Target, molybdenum cofactor guanylyltransferase from Ekhidna: MVLMGGQSSRMGTDKSALNYHGKPQVEYLFDLLRSKLPKSFVSVRKGQSVGFTDHVIEDSLDTKGPINGIISAMRAHPDKSWLVLAVDLPFVTEQTIDHLIKNRDQTALGTSLATQETGLPEPLIAIWEAHARPVLEEFHIEHDMRCPRKFMMNHEVHLAHPQDDQELYNANNPDEYEFAKSLIQ

Starting minibinder: RIFGADAFYEELKTPADQRLYLRHLLKRTGGDEAKSIRIFAAFYRSVGYTDREIAGIVAANALVVEEARQ

Computed backbone of the complex, before any changes:
Amino acid sequence: MVLMGGQSSRMGTDKSALNYHGKPQVEYLFDLLRSKLPKSFVSVRKGQSVGFTDHVIEDSLDTKGPINGIISAMRAHPDKSWLVLAVDLPFVTEQTIDHLIKNRDQTALGTSLATQETGLPEPLIAIWEAHARPVLEEFHIEHDMRCPRKFMMNHEVHLAHPQDDQELYNANNPDEYEFAKSLIQ
Amino acid sequence: RIFGADAFYEELKTPADQRLYLRHLLKRTGGDEAKSIRIFAAFYRSVGYTDREIAGIVAANALVVEEARQ
């Protein structure tokens, strides 16, 4: 599932307009996932659509942030596990996705990549297991926690390293967007 | 420089977040205190902490290191 997100105040534009690889980043990542997984979806706000698929998961909570998209997908398909990608990850490749899948631990709540430099997990390059839903919903609803990264530090999540920490680079503002574009294009 | 470090700092600036992060690092390194403290210090240095401030944070979290020795 690709997390399209919304307009970010730090990015200054709608994330749906991001373009690193000659097409919208959301469509680029969706096509990568379709090549690897039997079904792929885009996580969207209520009433939002994308022009290249009708496979969408609408936000079902009032919560801001990526935890809404993750929980909403788990609720919509309670027997499915989810490979999740955010659009603000310009350097994600087919090899990144293959490495994540290869390291999947189905007994854990999820599998993610942590940078070698910081040890911090990237929850939006991750597999979230179907059985994680009750734990993630308790974390959010009962304990008023919204940060998926803190969830992964607090719980049984399997963490591997990327081949290159740059694969986990987040482009969070226009300067970082232009920097990443200059390296790709 | 650690890309995205400022975003992580905003999530990890409270004493509770610092304890969570150091505990996480100790788990990932298999209890390697020297490596965990080195990574922890490098992160806070990247977001503007001085070596003196980092030493204070490490000292304040000494109990987390003792728990990880189990």
């Amino acid at each position: 599932m690709v997390l399209m997100g919304g307009q970010s105040s730090r990015m200054g534009t709608d994330k749906s307009a991001l373009n690193y690889h000659g097409k919208p980043q959301v469509e680029y990542l969706f096509d990568l996932l379709r090549s690897k997984l039997p079904k792929s979806f885009v996580s969207v706000r209520k009433g939002q659509s994308v022009g290249f698929t009708d496979h969408v998961i609408e936000d079902s909570l009032d919560t801001k942030g990526p935890i809404n998209g993750i929980i909403s997908a788990m609720r919509a398909h309670p027997d499915k596990s989810w490979l999740v990608l955010a659009v603000d990850l310009p350097f994600v490749t087919e090899q990144t996705i293959d490495h994540l899948i290869k390291n999947r631990d189905q007994t854990a709540l999820g599998t993610s990549l942590a940078t070698q430099e910081t040890g911090l997990p990237e929850p939006l390059i991750a597999i979230w297991e179907a059985h994680a839903r009750p734990v993630l919903e308790e974390f959010h609803i009962e304990h008023d926690m919204r940060c998926p990264r803190k969830f992964m530090m607090n719980h049984e999540v399997h963490l591997a390293h990327p081949q290159d920490d740059q694969e986990l680079y987040n482009a969070n503002n226009p300067d970082e967007y232009e920097f990443a574009k200059s390296l790709i294009q | 420089r650690i890309f995205g470090a400022d975003a992580f700092y905003e999530e990890l600036k409270t004493p509770a977040d610092q304890r969570l992060y150091l505990r996480h690092l100790l788990k990932r390194t298999g209890g390697d205190e020297a490596k965990s403290i080195r990574i922890f210090a490098a992160f806070y240095r990247s977001v503007g902490y001085t070596d003196r401030e980092i030493a204070g944070i490490v000292a304040a979290n000494a109990l987390v290191v003792e728990e990880a020795r189990q």

All structures and outcomes here are computed predictions, not laboratory measurements.

## Mutant 1: E11->D + R28->K

Binder E11 touches target C147, forms a salt bridge with R149 and makes a backbone hydrogen bond to K150. Binder R28 lies against target G119 and L159 and hydrogen-bonds to H161. The mutant is predicted to bind about as well as the start, which remains the running best. The pose shifts, keeping both hydrogen bonds but losing the salt bridge and several packing contacts. New packing of D11 against target K150 may compensate.

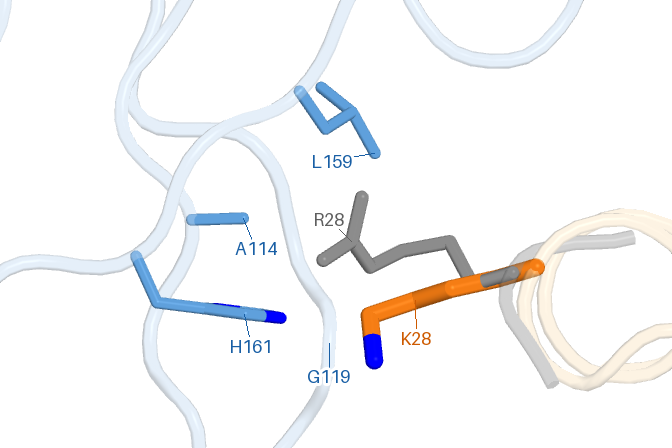
R28->K near target G119, L159 and H161, with the old side chain gray, the new one orange and target residues blue. The close-ups each come from a single predicted structure, whose polar contacts are dashed; the text counts only contacts that most of the models share.

## Mutant 2: F3->M

Binder F3, in the N-terminal loop, rests on target Y169 and F179. Predicted binding is essentially unchanged, and F3 stays. M3 keeps only Y169, suggesting that the F179 contact is dispensable.

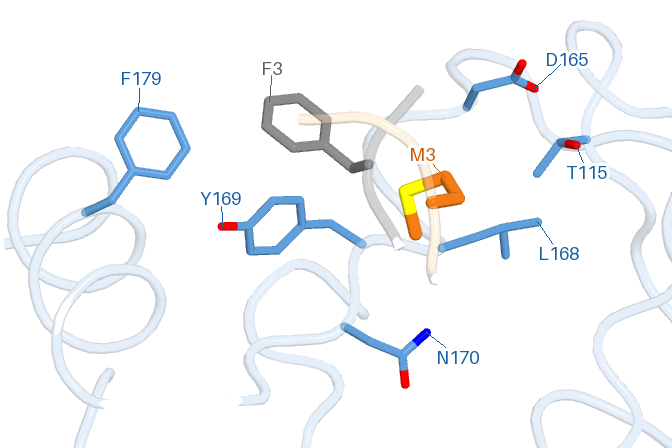
F3->M near target Y169 and F179.

## Mutant 3: A7->F + E11->A

In binder helix 1, A7 grazes target R10 and N172, while E11 pairs with target R149. The mutant is predicted to bind similarly and is not kept. In a shifted pose, the salt bridge and several N-terminal contacts disappear. F7 takes over the contact with target C147, possibly offsetting these losses.

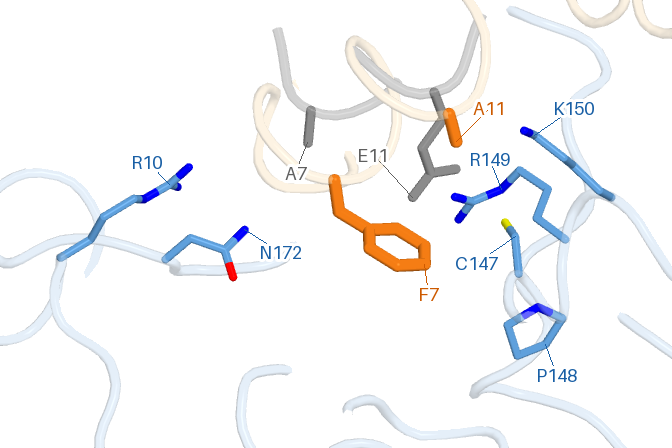
A7->F + E11->A near target C147, R149 and K150.

## Mutant 4: I2->R + L20->A

Binder I2 touches target E117 and T118, and L20, in helix 2, covers target K150, M153 and N154. This pair is predicted to bind worse and is dropped. Both new side chains only brush the target, and the binder moves, gaining contacts elsewhere but breaking the E11 salt bridge. Lost hydrophobic packing at either position could be responsible.

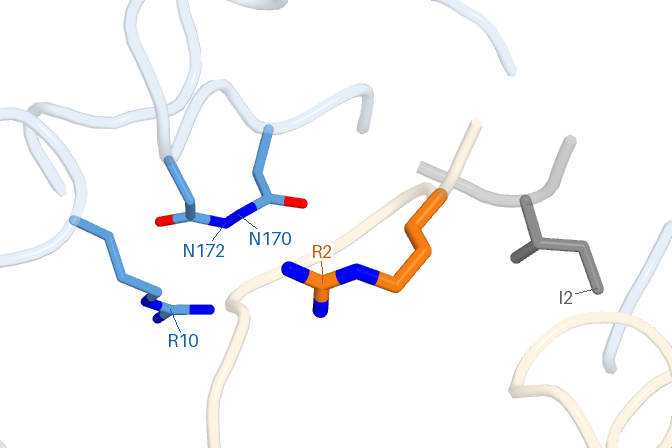
I2->R near target R10, N170 and N172, with the old binder laid onto the new pose.

## Mutant 5: F8->L

Binder F8, in helix 1, sits against target L120 and R149. With leucine, the design is predicted to bind better and becomes the running best. L8 touches the same residues, so the contacts do not explain the gain. A smaller aliphatic side chain may simply fit more comfortably than a ring.

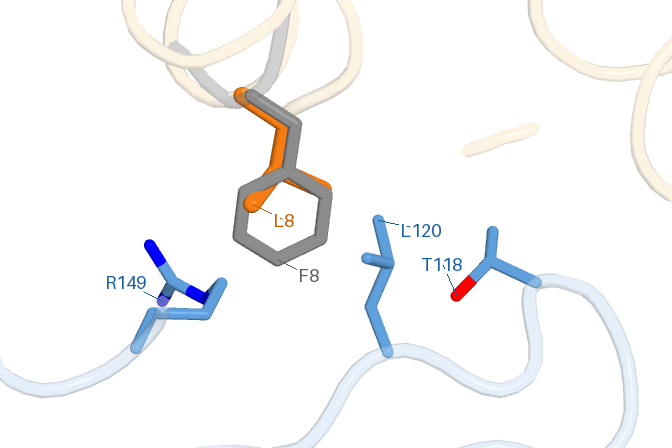
F8->L near target T118, L120 and R149.

## Mutant 6: R1->L + F3->Y

Binder R1 hardly reaches target E117, and F3 leans on target Y169. Predicted binding is level with the running best, so neither substitution is kept. L1 adds a backbone hydrogen bond to target E117, perhaps worth little at an exposed chain end, while Y3 preserves the existing ring contact.

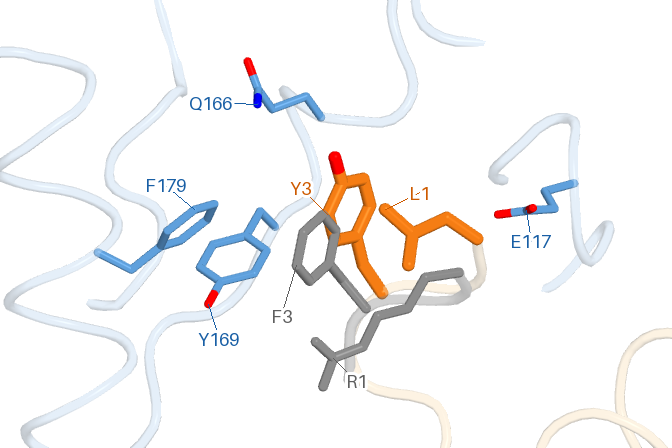
R1->L + F3->Y near target E117, Y169 and F179.

## Mutant 7: L20->R

Binder L20 lies across target K150, M153 and N154. The arginine mutant is predicted to bind worse, and leucine stays. R20 hydrogen-bonds to target N154 but brings its positive charge close to K150, which also loses its hydrogen bond with binder E11. Charge repulsion is a likely cause.

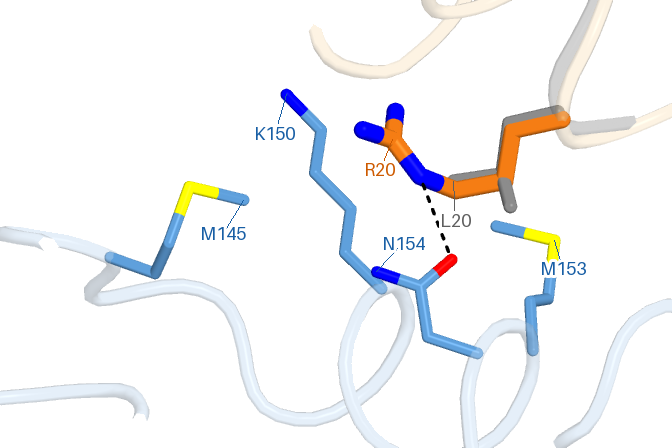
L20->R near target K150, M153 and N154.

## Mutant 8: L8->V + Y21->F

Binder L8 contacts target L120 and R149. Binder Y21, in helix 2, also touches target L120 and hydrogen-bonds to the T118 backbone. The mutant is predicted to bind far worse and is discarded. V8 no longer reaches target L120, and F21 keeps its packing but lacks the hydroxyl for the hydrogen bond. Either loss, or both, could explain the drop.

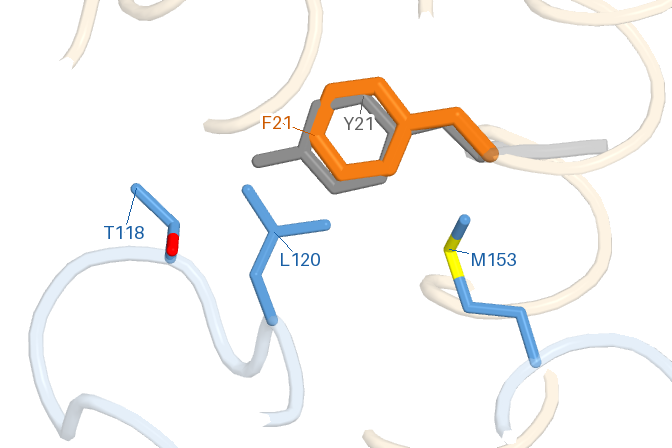
Y21->F near target T118, L120 and M153.

## Mutant 9: A7->T + E11->W

Binder A7 skims target N172, while E11 engages target C147, R149 and K150. Predicted binding is far worse, so the running best stands. T7 makes no stable contact, and W11 touches E11's former partners without the salt bridge or hydrogen bond. Mutants 1 and 3 tolerate losing that bridge, so tryptophan's bulk or the missing hydrogen bond seems a likelier cause, though T7 may contribute.

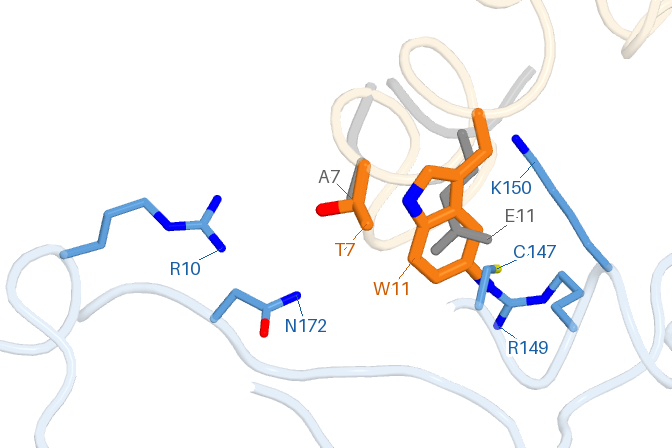
A7->T + E11->W near target C147, R149, K150 and N172.

## Mutant 10: I39->V

Binder I39 reaches from helix 3 to target T118. The mutant is predicted to bind about equally well, and I39 is retained. V39 holds the same contact, so the extra carbon appears to matter little.

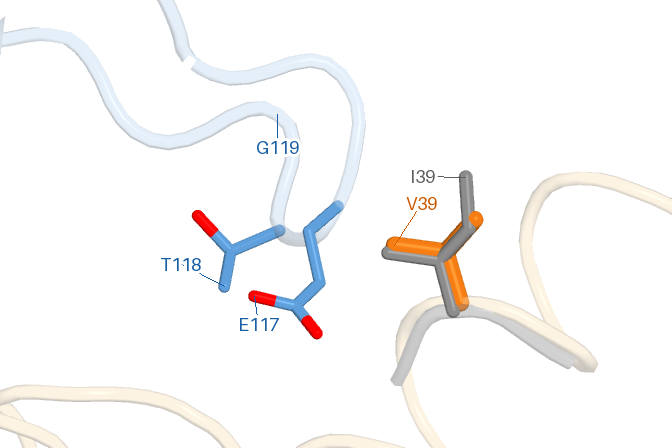
I39->V near target E117, T118 and G119.

## Mutant 11: F3->P + I37->F

Binder F3 touches target Y169, whereas I37, in helix 3, has no consistent target partner. The pair is predicted to bind better, and both substitutions enter the running best. P3 still meets target Y169 and F37 gains no partner, leaving the improvement unexplained by contacts. Proline might stiffen the loop, or phenylalanine might improve the binder's own packing.

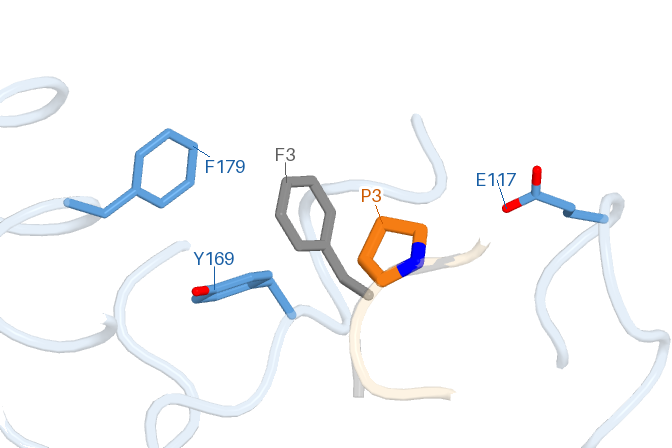
F3->P near target E117, Y169 and F179.

## Mutant 12: L20->W

Binder L20 still spans target K150, M153 and N154. With tryptophan, the design is predicted to bind worse and is set aside. W20 keeps target K150 and reaches M145 but gives up M153 and N154, suggesting that the large ring cannot settle where leucine does.

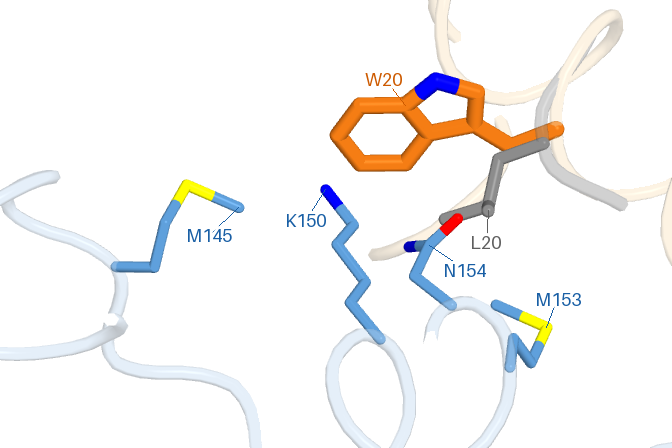
L20->W near target M145, K150, M153 and N154.

## Mutant 13: I2->S + L25->Y

Binder I2 rests on target E117 and T118, and L25, in helix 2, lightly contacts target T118 and G119. This mutant is predicted to bind far worse and is not carried forward. It cannot be placed reliably on the target, so its contacts are unknown. Serine may remove useful packing, or tyrosine may crowd the target loop.

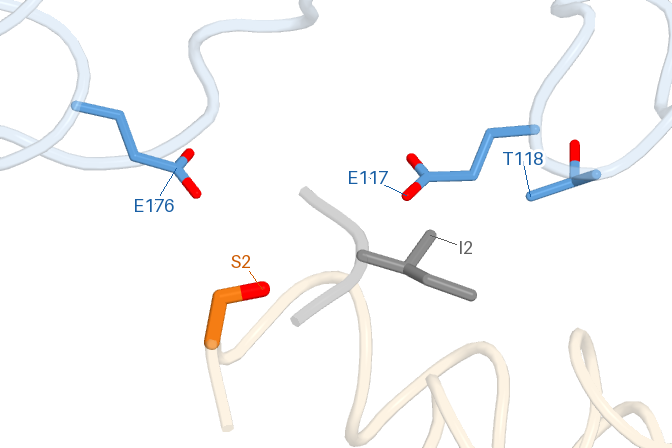
I2->S near target E117, T118 and E176, with the mutant laid onto the earlier design's pose.

## Mutant 14: L12->I + R28->T

Binder L12, in the loop after helix 1, touches target L120. Binder R28, in helix 2, contacts target G119 and L159 and hydrogen-bonds to H161 and the L159 backbone. The mutant is predicted to bind better and becomes the running best. I12 keeps target L120, while T28 retains only packing against target L159. These contacts offer no clear explanation, though a short side chain may cost less to immobilize than arginine.

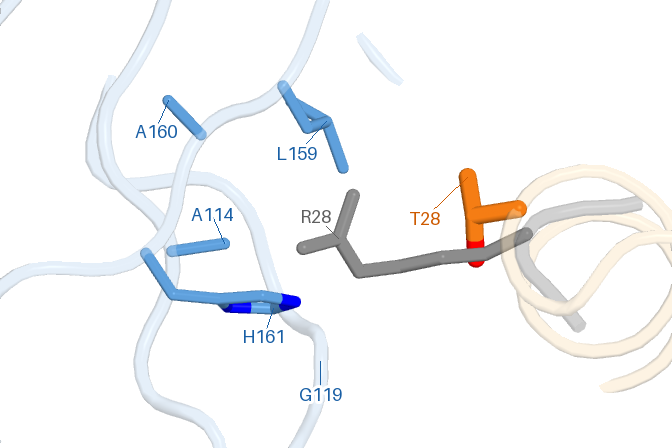
R28->T near target G119, L159 and H161.

## Mutant 15: I2->K + L8->D

Binder I2 lies against target E117 and T118, and L8 against target L120 and R149. The pair is predicted to bind far worse and is dropped. K2 gains a salt bridge with target E117 but leaves T118. D8 touches target L120 without pairing with R149. An unpaired charge beside a hydrophobic residue is plausibly costly, although neither substitution is tested alone.

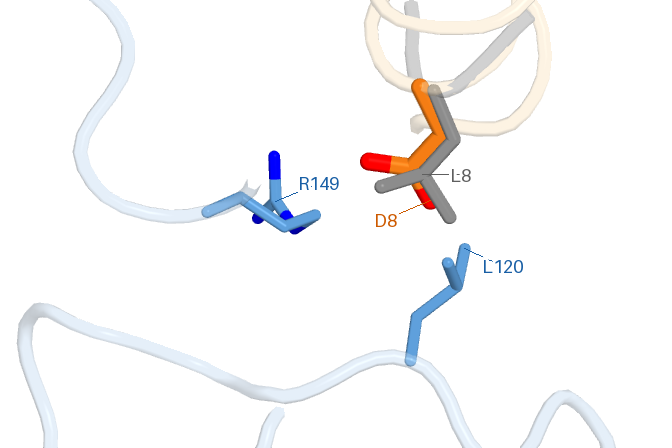
L8->D near target L120 and R149.

## Mutant 16: I12->L + A59->R

Binder I12 contacts target L120, and A59, in helix 4, makes no lasting target contact. Predicted binding hardly changes, and the running best stays. L12 meets the same partner and R59 finds none. Unless R59 masks a loss, this points to R28->T as the source of the gain in mutant 14.

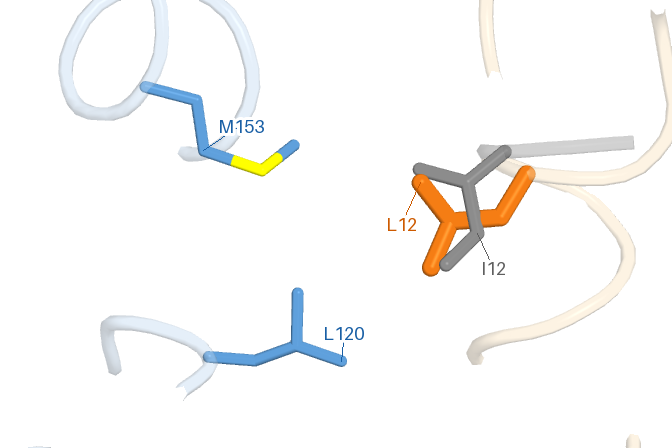
I12->L near target L120 and M153.

## Overall best

Mutant 14 is the overall best. It carries F3->P + F8->L + L12->I + R28->T + I37->F and is predicted to bind far better than the start, with a confidently modelled interface.

Final sequence: RIPGADALYEEIKTPADQRLYLRHLLKTTGGDEAKSFRIFAAFYRSVGYTDREIAGIVAANALVVEEARQ

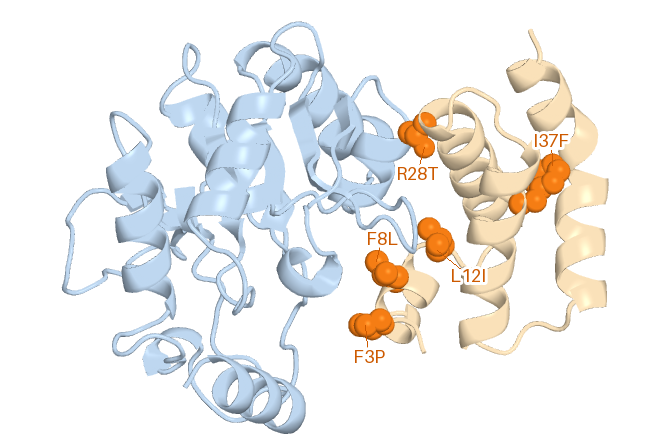
The final complex, with the target pale blue, the binder pale orange and side chains that differ from the start as orange spheres.

## What the target wants

The predictions favor hydrophobic cover for target L120: leucine at binder position 8, leucine or isoleucine at 12, and tyrosine at 21. Binder Y21 and H24 add hydrogen bonds to the target backbone at T118 and G119. Binder position 20 prefers leucine against target K150, M153 and N154, while acidic binder E11 and D17 complement target R149 and K150. Position 11 also accepts smaller residues, and D17 and H24 are untested.

At the edges, the favored binder has isoleucine at 2, isoleucine or valine at 39, and threonine at 28. Position 3 accepts varied side chains against target Y169, with proline favored when paired with binder F37.

The predictions argue against arginine or tryptophan at binder position 20. Less certainly, because these substitutions come in pairs, they disfavor polar residues at 2, valine or aspartate at 8, tryptophan at 11, alanine at 20, tyrosine at 25 and removal of the Y21 hydroxyl.